Substitutions in a minibinder against a Variovorax acetyltransferase

Our target is an acetyltransferase from Variovorax, with this sequence: MLVWNVLGRFGPRAFSPMRILLLRMFGATIGEGVLICPAIKVLMPWHLNIGAFTAVAEGVDIYNFGQVHIGKNTCVSQGVWLCTGSHDYNVPNFPLIWDDIRVGDGVWLAAQSFVGPGVTIGDGAVVGARSVVTRDLEGWTVYAGNPCALIKPRRRD

We start from this 79-residue minibinder: SEEEKKEEFAKLVAGYIVFLLRRDNGGSPDDIPDPDEAYEEKSEEERAAYRAGYDEISPEKREEAFKLFDELIEEAKKR

Here is the predicted structure of the unmutated complex.
């Protein structure tokens, strides 16, 4: 059995430490116990900060011309799009503009939600699947929809 | 020159990102991207940002990135 066959069988999911090593080598700050699933996209690793015990699920896209900070104990679910970039449609040639994204501790971003430039999501917030977040969210609160709207408070007990 | 090093670093960053995208699109995990090709696929704004990243990352991390990519290339040649 060749080493390459063994590595192939345990595939991309088994290589979370390698994905983390590559991100760190290009300047990302990644805390202990972080899980990085396959098929993620990170535009600028040196603009990425991920806190301890956070999971970044398969297919997450971190489009980070601006800084992206993700707190500890947070779940970024499948296909979530953290997009720091946009274009200024009021200027000819639509120049690129960007603003930072900050996701707090203990947040759950459910599958395929979108977070736009300059958004801060407070600790303990929950964002429903396929939601579009274009403004700051308060902590310990459940949001959903497009545009994202408050649904109910999150229980802390 | 320093400018040539910034350009080479930017190409490595582009190659790394294309490598991740190839896996997303069902490509072989053993495929090592061509850094020149990956870099040329980016917009000039993205390329400029990658070159600026050279200065944002410590010299030690830059050297580690170059060595890591060389190791990936050599490993791919053995297959």
């Amino acid at each position: 059995m060749l080493v390459w066959n063994v590595l192939g069988r345990f595939g991309p999911r088994a290589f979370s430490p390698m994905r983390i090593l590559l991100l760190r080598m290009f300047g990302a700050t990644i805390g202990e116990g972080v899980l990085i699933c396959p098929a993620i996209k990170v535009l600028m690793p040196w603009h990425l900060n991920i806190g301890a015990f956070t999971a970044v699920a398969e297919g997450v896209d971190i489009y980070n011309f601006g800084q992206v900070h993700i707190g500890k104990n947070t779940c970024v679910s499948q296909g979530v799009w953290l997009c720091t970039g946009s274009h200024d449609y009021n200027v000819p040639n639509f120049p690129l503009i960007w603003d930072d994204i900050r996701v707090g501790d203990g947040v759950w971003l459910a599958a395929q939600s979108f977070v736009g430039p300059g958004v801060t999501i407070g600790d303990g917030a929950v964002v429903g699947a396929r939601s579009v977040v274009t403004r700051d969210l308060e902590g310990w609160t459940v949001y959903a929809g497009n545009p994202c709207a408050l649904i109910k408070p999150r229980r802390r007990d | 020159s320093e400018e040539e090093k910034k350009e080479e670093f930017a190409k490595l960053v582009a190659g790394y990102i294309v490598f991740l995208l190839r896996r997303d699109n069902g490509g072989s995990p053993d495929d090592i991207p061509d850094p020149d090709e990956a870099y040329e696929e980016k917009s000039e704004e993205e390329r400029a940002a990658y070159r600026a990243g050279y200065d944002e990352i410590s010299p030690e991390k830059r050297e580690e990135a170059f060595k890591l990519f060389d190791e990936l290339i050599e490993e791919a040649k053995k297959r």

The site on the target is largely hydrophobic. A helix presents L22, M25 and F26, loops supply L43, M44, W46 and F65, and R19 and Y63 offer polar groups. Every structure and outcome we discuss is a computed prediction, and none has been measured. Each variant is compared with the parent, the best design so far. At the outset, the parent cannot be placed on the target with confidence.

Let's begin in the binder's third helix. Following Y50V, the complex shows impaired predicted binding. An aromatic ring gives way to a small branched side chain, but neither design docks reliably, so contacts cannot tell us why.

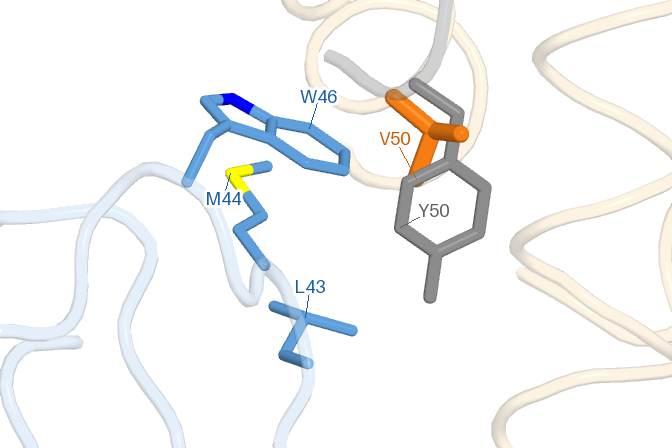
Y50V near target L43, M44 and W46, with the old side chain gray, the new one orange and target residues blue. Dashes in these pictures mark polar contacts in a single prediction; the text follows the consensus of the predictions, so the two can differ.

After Y50K, at the same position, the binder is expected to bind more loosely. Lysine brings a flexible, charged chain, and again we have no dependable interface to interpret.

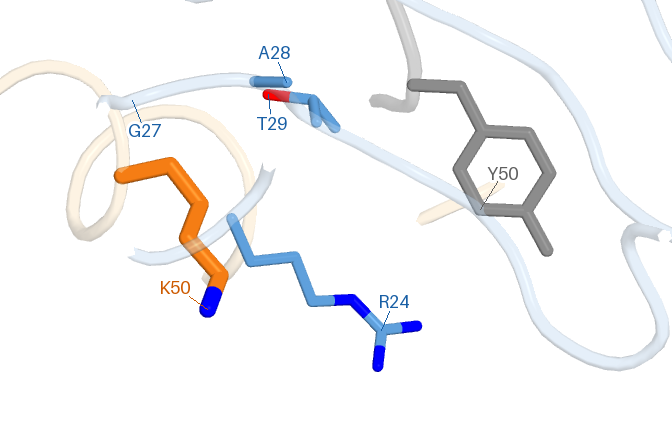
Y50K near target R24, G27, A28 and T29, with the parent laid onto the variant's pose.

The predicted affinity conferred by E45Y, also in helix 3, roughly equals that of the parent. The binder now finds a pose, with the tyrosine against target F65 and L96, but that brings no clear gain, and E45 stays.

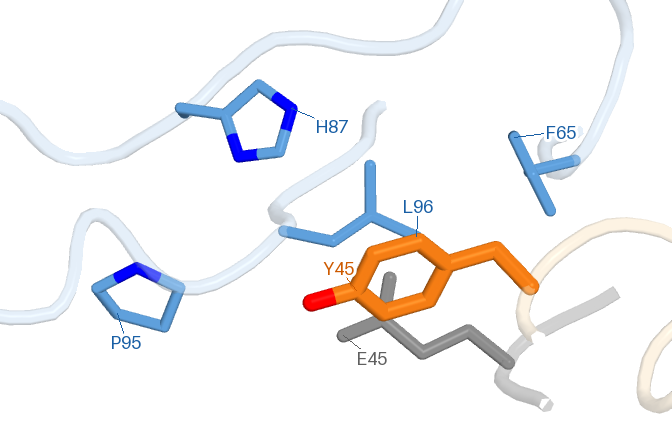
E45Y with target F65, H87, P95 and L96.

Under F9Y, in helix 1, modelled affinity goes down. Only a hydroxyl is added, and with the placement still uncertain, the loss goes unexplained.

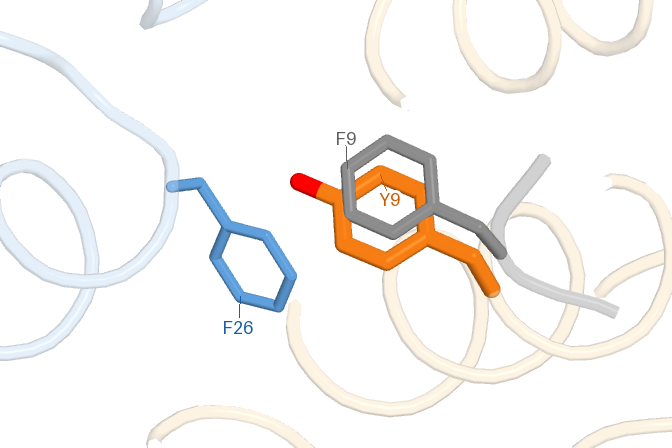
F9Y beside target F26.

According to the prediction, the E46G variant binds worse than the parent. Neither has a settled pose, though glycine may loosen helix 3 by giving its backbone more freedom.

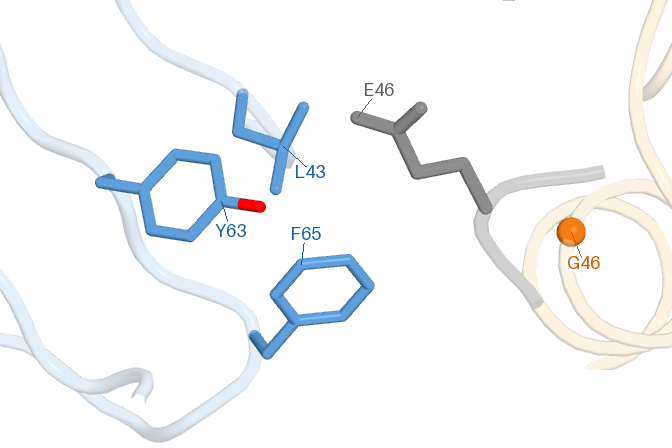
E46G with target L43, Y63 and F65.

Following G15A and L21D together, both in helix 1, the complex shows improved predicted binding. The binder now docks in a defined way, yet neither new residue holds a steady contact with the target. Alanine may stiffen the helix, and aspartate may suit an exposed position better than leucine, but we cannot divide the credit. Both are carried forward.

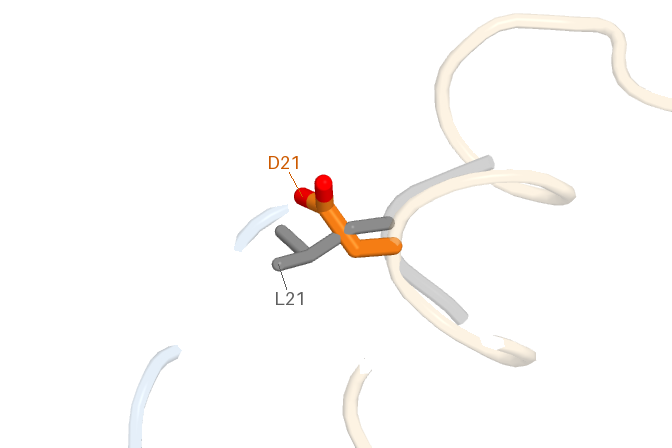
L21D, with the parent laid onto the variant's pose and no target residue near enough to draw.

After Y50V on this new parent, the binder is expected to bind far more loosely. The tyrosine only grazes target L43 and W46, yet with valine the defined pose disappears. Perhaps the ring supports the binder's own fold, which would also fit the earlier losses with valine and lysine.

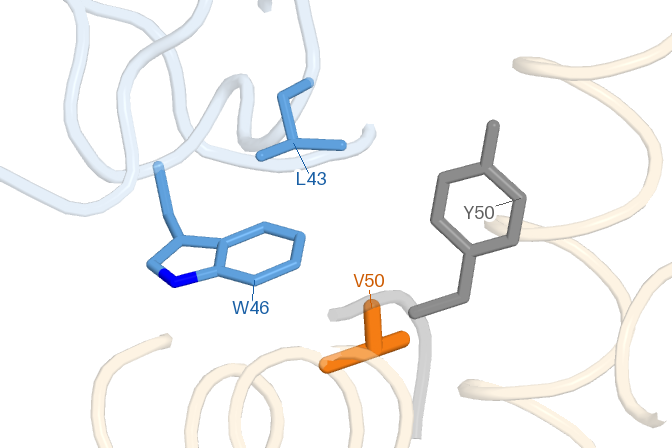
Y50V with target L43 and W46.

The predicted affinity conferred by I57V, in the loop after helix 3, exceeds that of the parent. Both side chains rest against target F26 and W46, while binder E56 loses a hydrogen bond to W46. The contacts offer no clear explanation, though valine, one carbon smaller, may fit more easily against the rings. This variant becomes the parent.

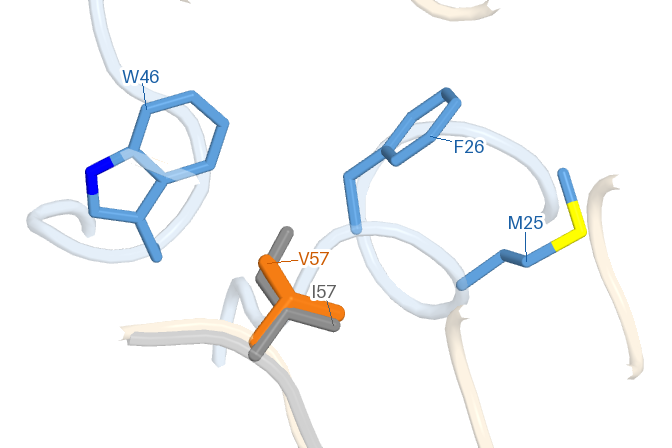
I57V with target M25, F26 and W46.

Under G53A, in helix 3, modelled affinity goes down sharply. The glycine just brushes target W46, and with alanine the binder has no reliable placement. Alanine normally favors a helix, so the likely trouble is a lack of room for its methyl group.

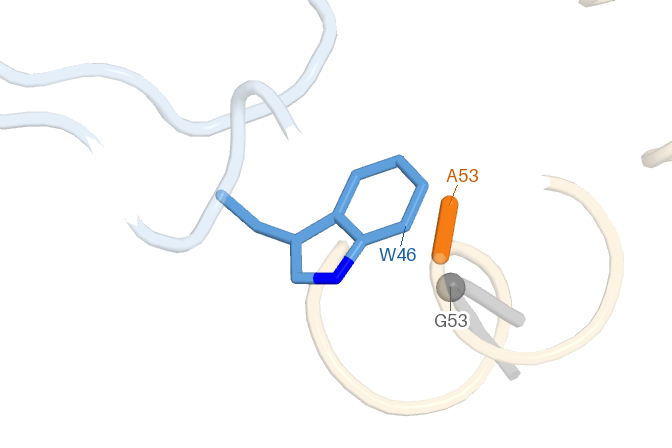
G53A beside target W46, with the variant laid onto the parent's pose.

According to the prediction, the F9I variant binds far worse than the parent. Binder F9 lies against target F26, and isoleucine leaves the docking uncertain. Hydrophobicity alone seems insufficient: a branched chain probably cannot reproduce the fit of one ring against another.

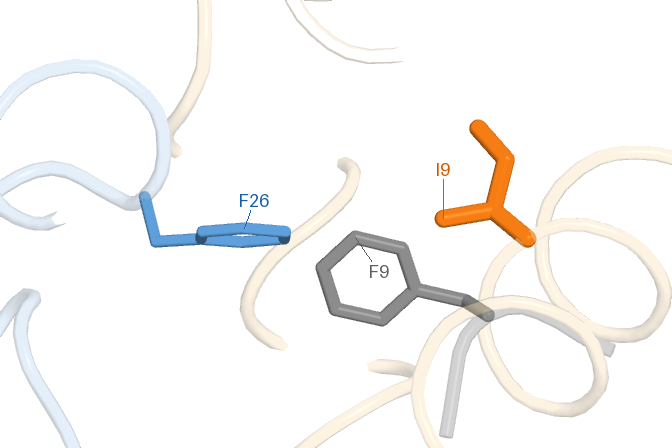
F9I beside target F26.

Following A49M, in helix 3, the complex shows greatly impaired predicted binding. Alanine nestles against target L43 and M44. Methionine keeps both and reaches F65, but the binder moves. Its L12 gains target F26, while its Y16 leaves target M25 and its E45 loses both packing and a hydrogen bond with target Y63. The longer chain seems to act as a wedge.

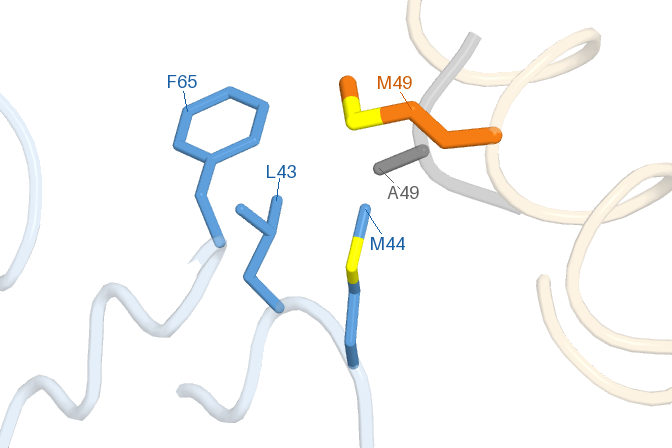
A49M with target L43, M44 and F65.

After E64A, in helix 4, the binder is expected to bind tighter. The glutamate skims target M25, whereas alanine has no lasting contact, and binder K61 now meets target G27. Removing a charge beside a hydrophobic patch may let this helix settle more comfortably. The substitution is kept.

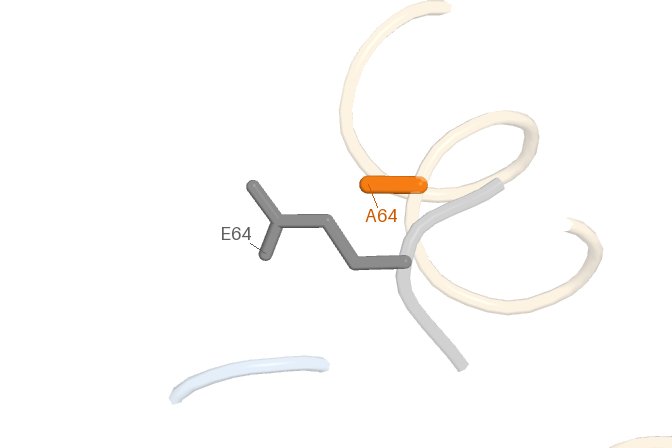
E64A, with no target residue near enough to draw.

The predicted affinity conferred by E56D with V57Y trails that of the parent by a wide margin. In the parent, E56 on helix 3 lies against target W46 and H47 and hydrogen-bonds to H47, while V57 touches target F26 and W46. The variant has no dependable pose. Aspartate may be too short, or tyrosine too bulky; the pair does not tell us which matters.

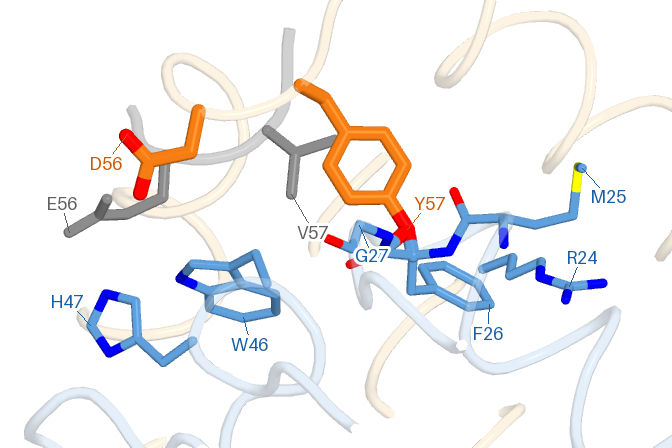
E56D and V57Y with target residues including M25, F26, W46 and H47.

Under D21M, modelled affinity falls steeply. By now, the parent's D21 forms a salt bridge with target R19. Methionine instead leans on target K41, and the pose shifts. Binder V13 and F19 pick up target W46 and L22 respectively, and binder R23 pairs with target E58. But binder D24 loses its own salt bridge to R19 and its contact with target P38, and binder E45 leaves target F65. The negative charge plausibly helps hold helix 1 in register.

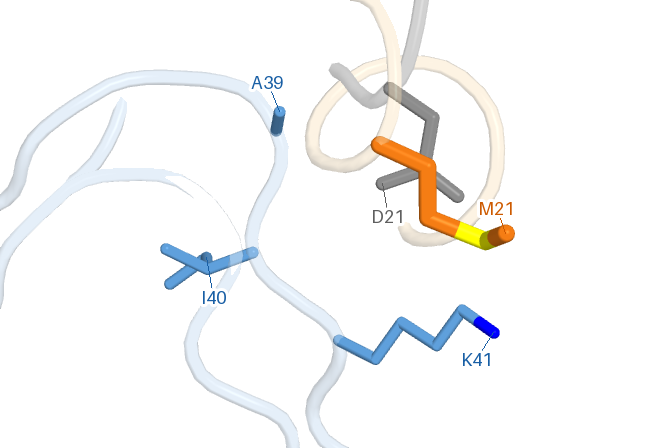
D21M near target A39, I40 and K41, with the parent laid onto the variant's pose.

According to the prediction, the variant carrying Y16K and Y50N binds far worse than the parent. Y16, in helix 1, covers target L22, M25 and F26, and Y50 lightly touches target L43 and W46. Without the two rings, the binder no longer docks convincingly. Lysine seems a poor match for that greasy patch, but position 50 is sensitive on its own, so either could be responsible.

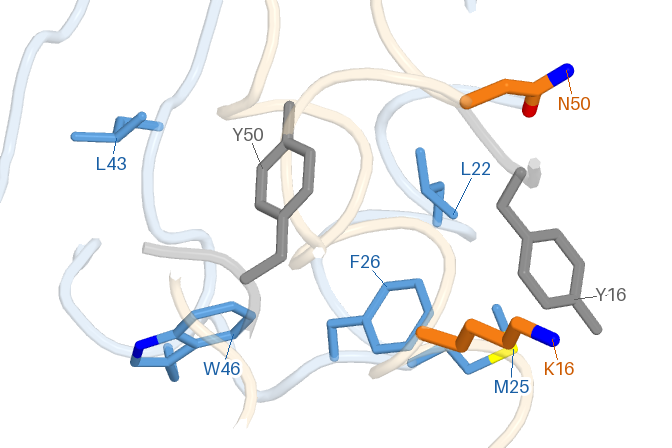
Y16K and Y50N near target L22, M25, F26, L43 and W46, with the variant laid onto the parent's pose.

Following A49V, the complex shows severely impaired predicted binding. Valine retains target M44 but loses L43, and the binder is displaced. Its L68 gains target L21, but its E45 loses target F65 and the hydrogen bond to Y63, and its E56 no longer rests on target H47. Together with methionine, this suggests space for little more than alanine.

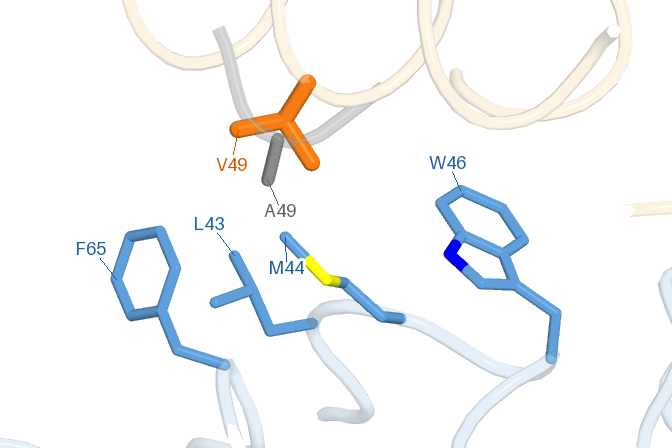
A49V with target L43, M44, W46 and F65.

After F9Y on the current parent, the binder is expected to bind much more loosely. The ring still meets target F26, and binder F19 and L72 gain target W4. However, binder E56 loses its packing and hydrogen bond with target H47, and binder K61 leaves target G27. The hydroxyl may be costly to bury in nonpolar surroundings.

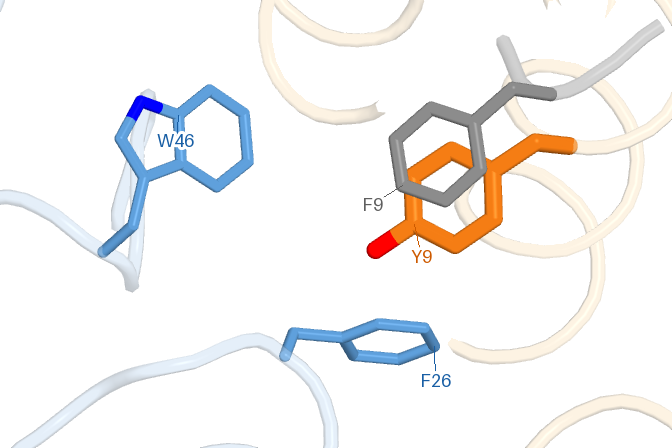
F9Y with target F26 and W46.

The predicted affinity conferred by V13L, in helix 1, exceeds that of the parent. Valine touches only target F26; leucine spans F26 and W46, and binder L12 also joins in on F26. Binder E56 and K61 lose target H47 and G27 here too, so those contacts appear dispensable. Fuller packing on the two rings probably outweighs them, and the leucine is kept.

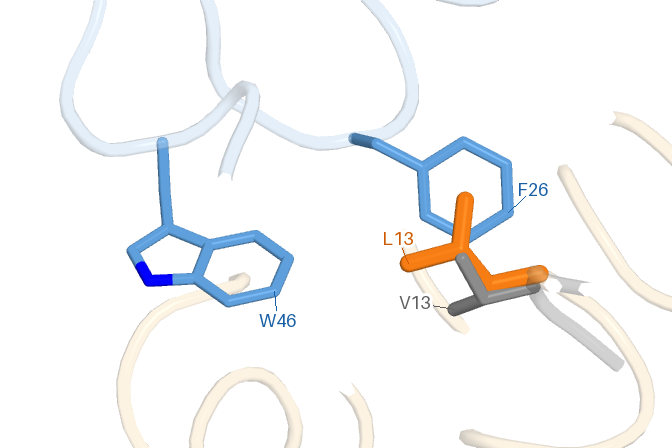
V13L with target F26 and W46.

That gives us the best design, with G15A, L21D, I57V, E64A and V13L. It has a confidently modelled interface and is predicted to bind far better than the starting design.

Here is its sequence: SEEEKKEEFAKLLAAYIVFLDRRDNGGSPDDIPDPDEAYEEKSEEERAAYRAGYDEVSPEKREAAFKLFDELIEEAKKR

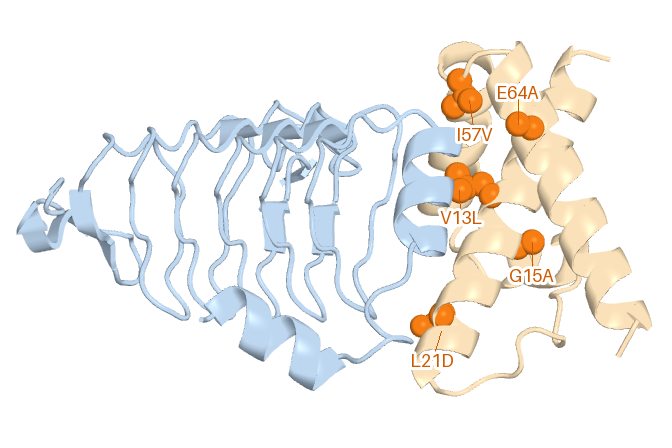
The final complex, with the target pale blue, the binder pale orange and the substituted side chains as orange spheres.

So what does this target want? The predictions favor a closely fitted hydrophobic surface around its F26 and W46. Binder F9, L12, L13, Y16, V57 and A65 gather on F26, while L13, E56 and V57 meet W46. Among the residues tried, phenylalanine is preferred at 9, leucine at 13 and valine at 57. Alongside, binder Y16 and L20 cover target L22, and binder K61, A65 and L68 cover target M25.

Acidic side chains complete the modelled interface. Binder D24 forms a salt bridge with target R19 and a hydrogen bond to the backbone of target A39, while binder E45 hydrogen-bonds to target Y63. Aspartate is also favored over methionine at binder position 21.

Elsewhere on the binder, the predictions favor keeping Y50 and staying small, with alanine at 49 and 64 and glycine at 53. They argue against extra bulk at 49 or 53, a hydroxyl or a branched chain at 9, and assuming that a residue is free to change just because it hardly touches the target.